Nanobody variants against a CENP-V/GFA domain protein

The target is a CENP-V/GFA domain-containing protein, and the binder is a nanobody, a single antibody domain with three binding loops, CDR1 to CDR3.

Target sequence: MKKTHKGSCHCGRIRFEVDIDLEAGTSRCNCSYCSKLRYWGASVKPEDFRLMCEEAGIGDYQFGTMSGHHRFCTACGVTPYGHGYVEEIGGAFVSINVACLDGVDPAEFAALPIQYMDGLHNNWWNAPAETRHM

Starting nanobody: QVQLVESGGGVVQPGRSLRLSCAASGFTFNGSAMGWYRQAPGKQRELVASIFNANDDTNYADSVKGRFTISRDNSKNTMYLQMNSLKPEDTAVYYCAKLFLLISGFSHIYWGQGTQVTVSS

Predicted structure:
């Protein structure tokens, strides 16, 4: 069932709320960007995401096709969320960094389902051979 | 590994209904981004409907809005497409799809084998 979660960067300057059922799935990818960030993502529609801080001090990183917006705190460097556009799901979406959610018990984090993706080898139909470092 | 098996296609007269099913395995089904695509002879494969995230948010091509309904049953790992008021232009091979969404802006699509729907008088 969808619940309201709060999330933040390390220093607290970026804060958000998100309405999401985390047990419905999360993901990690070993592609060149995600592997450096150890990004742990979950996606929602924009109406389920609310930024609870001023946008000043939020950096925006894009690369490749320039369609994804990776939002990071210019003070502490943490990336609490991003957003993108995929026509196949009706357009805009927001991805939150699950690691940035506040008040989630470690046992709850450990139990969340994770879809591991082998973006490094463009092999989306099989999990990578090694996932323990992701 | 991901497996998608479509069923429920057939030959029907205009104005009638069909329900397609897609049995899925090899991934976490609940909350997955999934969709139905179709390809008519000589045309590019096109999105018909999608269901996205844990909230089961949906999206439809304009040509099917109000006639088709995408849904899923998480207890059976099965996605459905209810197709009402079928028209000859709905004739196509219908594909179940799993969408792999990346924050980097890529999406990757895994396809089933397809099921034929033919609407003819």
């Amino acid at each position: 069932m969808k619940k309201t979660h709060k999330g933040s960067c390390h220093c607290g300057r970026i804060r958000f709320e998100v309405d999401i059922d985390l047990e419905a799935g999360t993901s990690r990818c070993n592609c060149s960007y995600c592997s450096k960030l150890r990004y742990w993502g979950a996606s929602v529609k924009p109406e389920d995401f609310r930024l609870m801080c001023e946008e000043a001090g939020i950096g925006d990183y894009q690369f490749g096709t320039m369609s994804g917006h990776h939002r990071f705190c210019t003070a502490c460097g943490v990336t609490p969320y991003g957003h993108g556009y995929v026509e196949e799901i009706g357009g805009a979406f927001v991805s939150i960094n699950v690691a940035c959610l506040d008040g989630v018990d470690p046992a709850e984090f450990a139990a969340l389902p994770i879809q591991y993706m082998d973006g490094l080898h463009n092999n989306w139909w099989n999990a990578p051979a090694e996932t323990r470092h992701m | 590994q991901v497996q998608l098996v479509e069923s429920g296609g057939g030959v029907v007269q205009p104005g009638r209904s069909l329900r397609l099913s897609c049995a899925a395995s090899g991934f976490t089904f609940n909350g997955s981004a999934m969709g139905w695509y179709r390809q008519a002879p000589g045309k590019q494969r096109e999105l018909v409907a999608s269901i996205f995230n844990a909230n089961d948010d949906t999206n439809y091509a304009d040509s099917v809005k109000g006639r088709f309904t995408i849904s899923r049953d998480n207890s059976k790992n099965t996605m459905y497409l209810q197709m009402n008021s079928l028209k000859p232009e709905d004739t196509a091979v219908y594909y179940c799809a799993k969408l792999f969404l990346l924050i980097s802006g890529f999406s990757h699509i895994y396809w089933g084998q397809g099921t034929q729907v033919t609407v003819s008088s």

Residues are numbered sequentially along each chain, without an antibody numbering scheme. The site spans strands, loops and helices of the target. The nanobody's CDR1 sits by target A24, while CDR2 covers target S43 to K45 and I89, bordered by the charged K2, D21 and D48. CDR3 lies across a largely hydrophobic target surface that includes Y39, H70, V86, M117, W124 and W125.

All structures and binding outcomes here come from computation, and none has been measured. Each design is made from the current lead and compared with it, beginning with the starting nanobody.

Design 1. With N55T in CDR2, predicted binding is essentially unchanged. The asparagine rests against target K2 and hydrogen-bonds to target D48, whereas threonine hardly reaches either. Those contacts therefore seem to contribute little, and the starting nanobody remains the current lead.

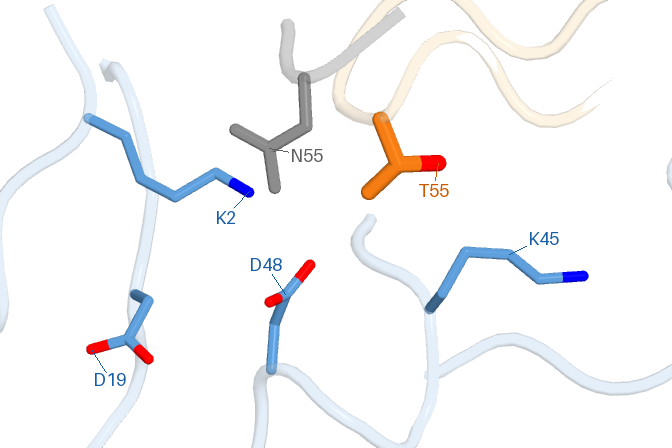
N55T beside target K2, K45 and D48, with the old side chain gray, the new one orange and target residues blue. Dashes in these pictures mark polar contacts in a single prediction; the text counts only contacts that most of the models share.

Design 2. A54E, also in CDR2, gives a poorer predicted binder. The alanine fits against target D21 and A24, and the variant cannot be placed reliably on the target. A longer, negative side chain may be both crowded and repelled so close to that aspartate.

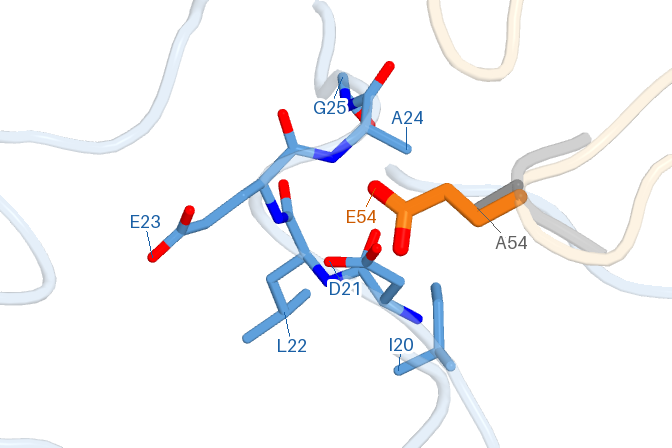
A54E, overlaid on the current lead's pose, near target D21, E23 and A24.

Design 3. H108L in CDR3 is computed to be unfavorable. Histidine both lies against target W124 and hydrogen-bonds to it. Leucine's side chain cannot make that bond, which suggests that polarity is useful here, although the variant's pose is too uncertain to check.

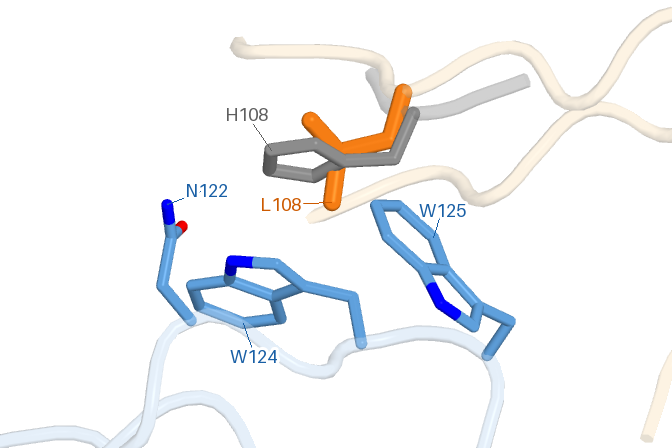
H108L with target N122, W124 and W125.

Design 4. N30R in CDR1 improves predicted binding. Arginine keeps the asparagine's contact with target A24 and adds a salt bridge to target D21. Its reach and positive charge probably suit this acidic edge of the site. This design becomes the current lead.

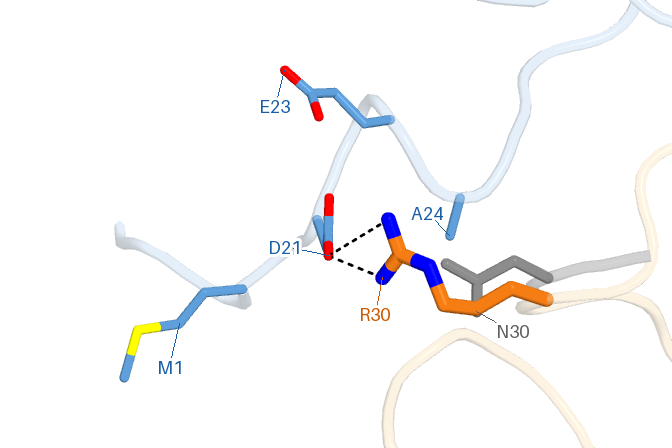
N30R near target D21, E23 and A24.

Design 5. Combining F27M, L101D, S107D and Y110F reduces predicted binding. In the current lead, binder F27 only grazes target Q115, binder Y110 meets target W125, and binder L101 and S107 both touch target V86. No dependable pose emerges for the variant. Two aspartates facing a hydrophobic patch are a plausible cause, but the four mutations cannot be separated.

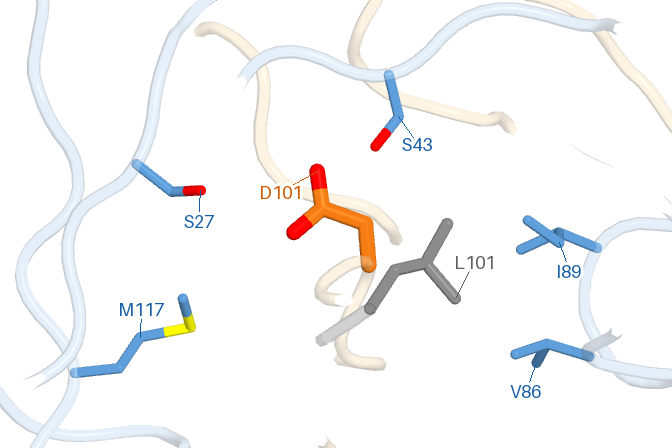
L101D with target V86, I89 and M117.

Design 6. Y110L in CDR3 leaves predicted binding about level, and it is not carried forward. Leucine preserves the tyrosine's contact with target W125 and also reaches target W124. A nonpolar side chain appears sufficient here, even without a ring or hydroxyl.

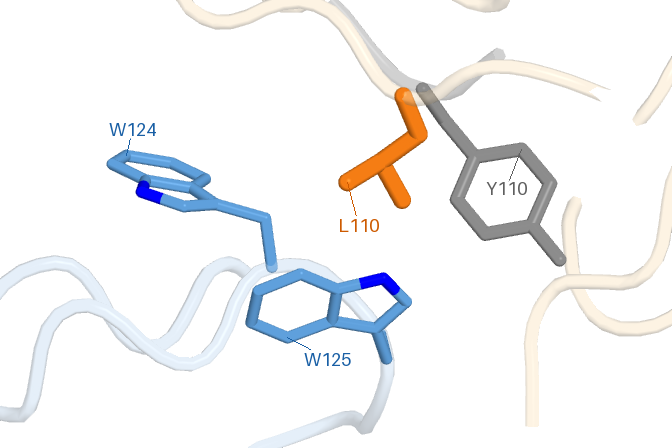
Y110L beside target W124 and W125.

Design 7. The G31I variant, altered in CDR1, is a poorer predicted binder. Where glycine merely brushes target A24, isoleucine presses against target A24, G25 and P113. However, neighboring binder R30 loses its salt bridge to target D21, and some packing in the other loops disappears. The added bulk may cost more nearby than it gains locally.

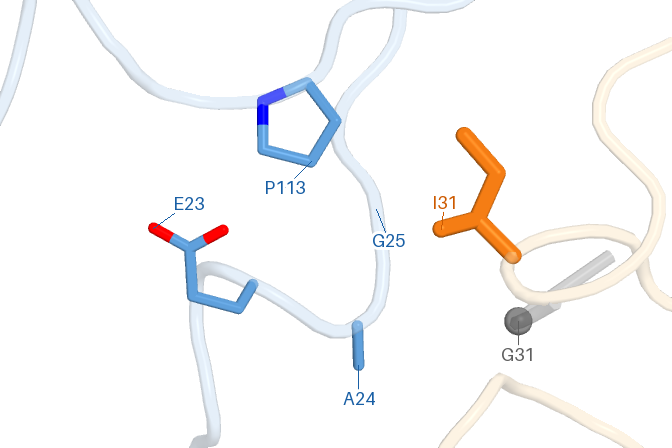
G31I near target A24, G25 and P113, with the earlier binder overlaid on the new pose.

Design 8. N55D is computed to be favorable. Asparagine hydrogen-bonds to target K2 and D48 in the current lead, while aspartate forms a salt bridge with that lysine. The attraction apparently outweighs having the negative target D48 close by. The current lead now carries R30 and D55.

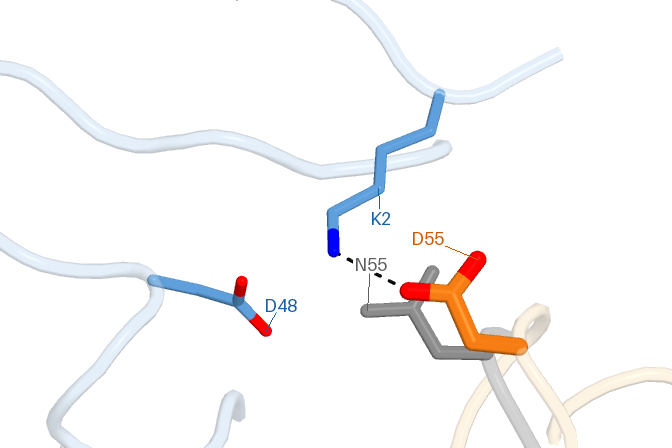
N55D with target K2 and D48.

Design 9. R30S, F52W, I103A and H108S together make a poorer predicted binder. The salt bridges to target D21 and K2 both vanish, as does the hydrogen bond to target W124. Binder I103 touches target Y39, H70, G82 and S95, but alanine reaches only the tyrosine. Meanwhile, binder W52 keeps the phenylalanine's contacts and adds target F93. Any of the losses could contribute, and no single mutation can be blamed.

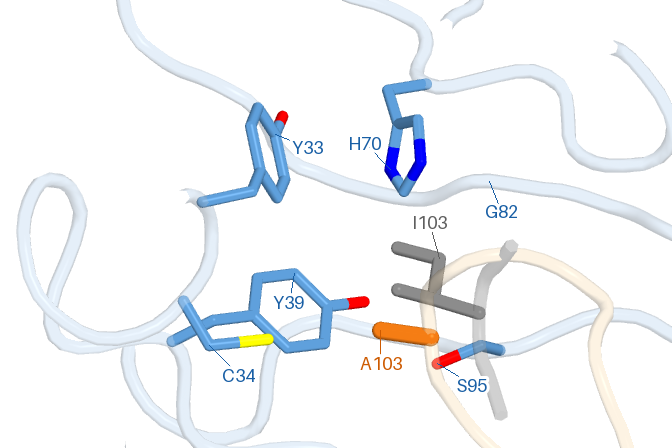
I103A among target Y39, H70, G82 and S95.

Design 10. Predicted binding is reduced by F100E in CDR3. The phenylalanine ring lies against target Q115, M117 and W125, while glutamate retains only the methionine. Binder S104 also loses its backbone hydrogen bonds to the target. A charged group is probably a poor substitute for a broad ring on this mostly nonpolar surface.

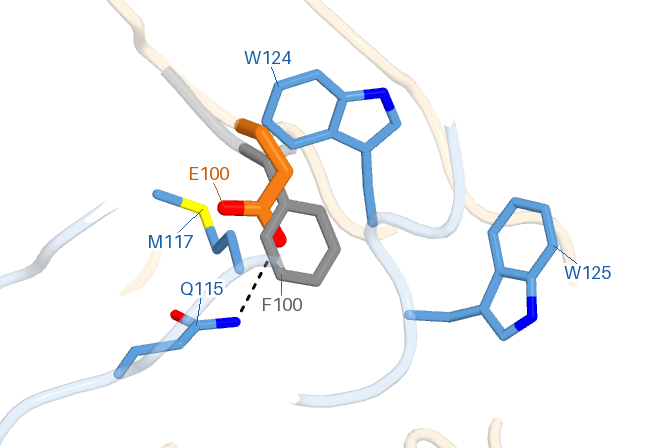
F100E with target Q115, M117, W124 and W125.

Design 11. I103L makes no clear difference to predicted binding. Leucine gives up target Y39, picks up target H83 and F93, and forms a backbone hydrogen bond to target H70, while binder S104 loses its own. The pocket seems to accept either similarly sized hydrophobic residue. The current lead keeps I103.

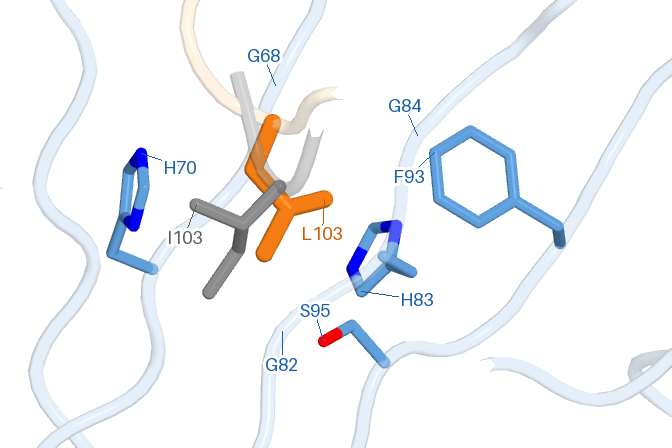
I103L among target H70, H83, F93 and S95.

Design 12. With F27H, L101Y, S104G and H108F, predicted binding is greatly reduced. The variant has no trustworthy pose, so any explanation rests on the old contacts. Tyrosine may be too large where binder L101 meets target V86 and I89. Glycine may loosen the backbone that bonds to target S67 and G68, and phenylalanine cannot reproduce the histidine's hydrogen bond to target W124.

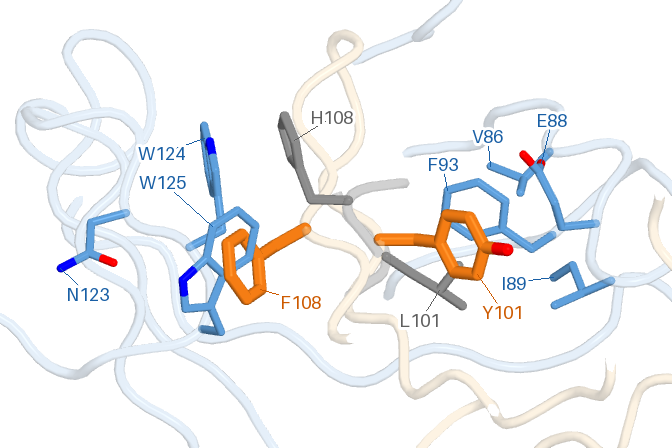
H108F and L101Y, overlaid on the current lead's pose, with target V86, I89, W124 and W125.

Design 13. The CDR2 pair F52S and D55W is computed to be unfavorable. Serine abandons nearly all the phenylalanine's packing against target S43, V44, K45 and I89. The new tryptophan covers target V44 and K45 but forfeits the salt bridge to target K2. A new bridge from binder D57 to target K45 does not appear to make up for these losses.

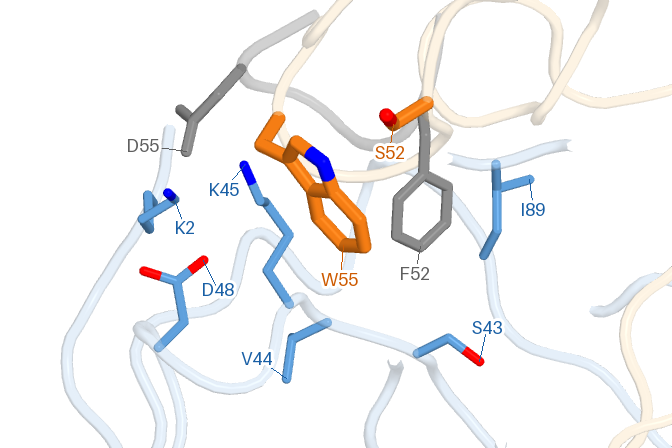
D55W and F52S near target K2, V44, K45 and I89.

Design 14. F106T and H108E in CDR3 yield a better predicted binder. Threonine only skims target T65, where phenylalanine was packed, and glutamate stays against target W124 without the histidine's hydrogen bond. Among other shifts, binder N59 gains a hydrogen bond to the backbone of target E88, and binder L101 reaches target F93. The contacts do not clearly explain the gain. Both mutations pass into the current lead.

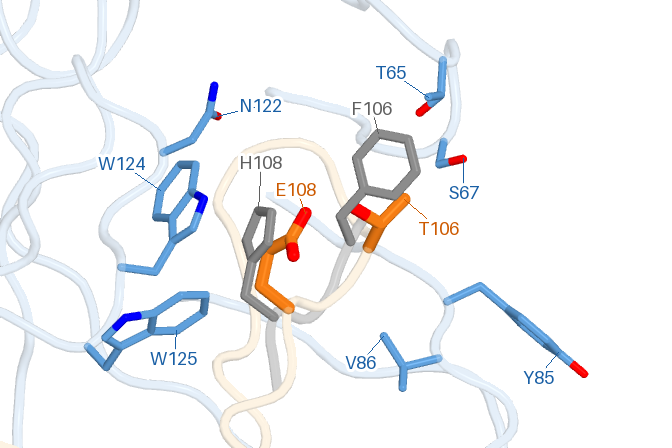
H108E and F106T with target T65, S67, W124 and W125.

Design 15. G31N, F52W, D55N and I109T jointly improve predicted binding. Binder N31 settles against target A24, and binder W52 adds target F93 to the phenylalanine's contacts. Returning to asparagine at binder position 55 removes the salt bridge to target K2, while position 109 still scarcely meets target W125. The extra packing may outweigh the lost bridge, but credit belongs to the set, which becomes the current lead.

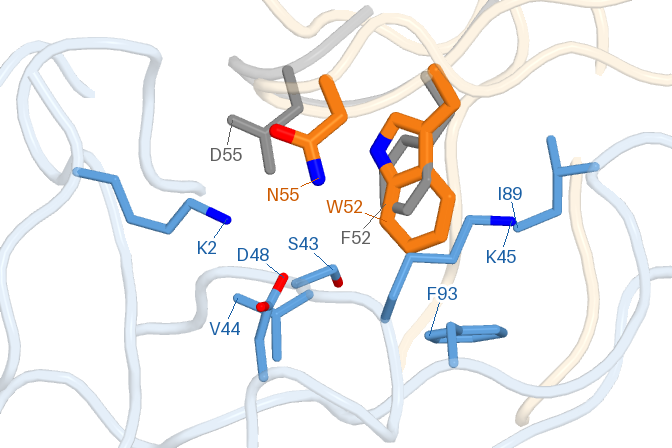
F52W and D55N near target K2, K45, I89 and F93.

Design 16. A33I with E108W produces a far poorer predicted binder. Isoleucine closes in on target I89, and tryptophan contacts target W125 as well as W124. These added contacts do not account for the drop. Crowding or lost polarity at binder position 108 may be responsible, and neither mutation is kept.

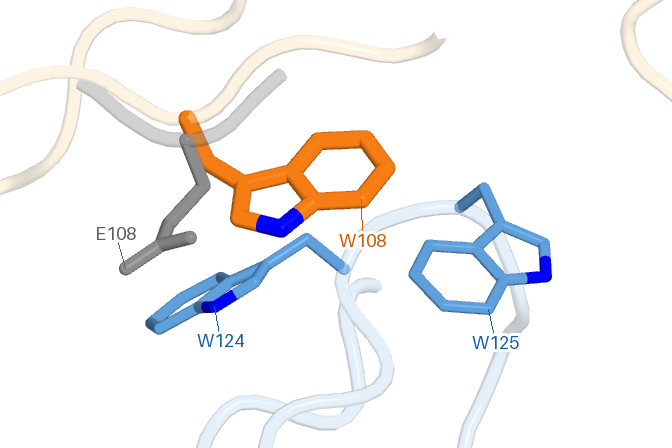
E108W beside target W124 and W125.

Design 15 ranks highest overall and is a far better predicted binder than the starting nanobody, with a confidently modelled interface. It differs from the start by N30R, G31N, F52W, F106T, H108E and I109T.

Final nanobody: QVQLVESGGGVVQPGRSLRLSCAASGFTFRNSAMGWYRQAPGKQRELVASIWNANDDTNYADSVKGRFTISRDNSKNTMYLQMNSLKPEDTAVYYCAKLFLLISGTSETYWGQGTQVTVSS

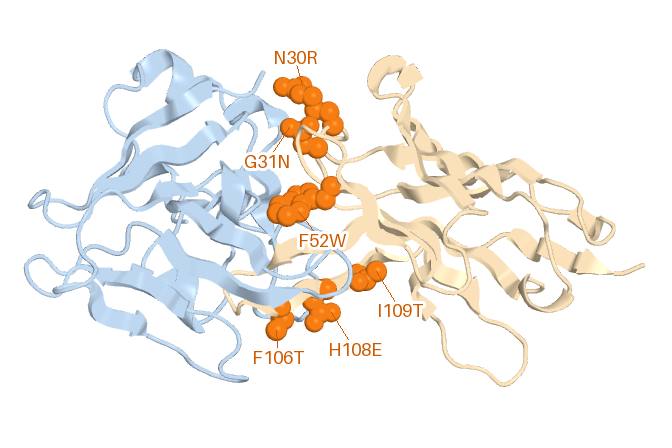
The final complex, with the target pale blue, the binder pale orange and side chains that differ from the start as orange spheres.

Against this target, the predictions favor a hydrophobic CDR3 core: binder F100 against target M117 and W125, binder L101 against target V86 and I89, and isoleucine or leucine at binder position 103 beside target H70. Tyrosine and leucine serve about equally at binder position 110. A large aromatic at binder position 52 covers target S43 to K45 and I89, though the evidence comes only from combined mutations.

At the rim, the predictions favor complementary charge, notably binder R30 opposite target D21. Binder D55 opposite target K2 helps on its own, although the top design does without it. Binder position 108 seems best served by a sizable polar residue, histidine or glutamate, despite facing a tryptophan.

The predictions argue against glutamate at binder positions 54 and 100, isoleucine at 31 and, less certainly, acids facing target V86. Every design with a hydrophobic residue at binder position 108 also ranks lower, though only leucine is tested alone.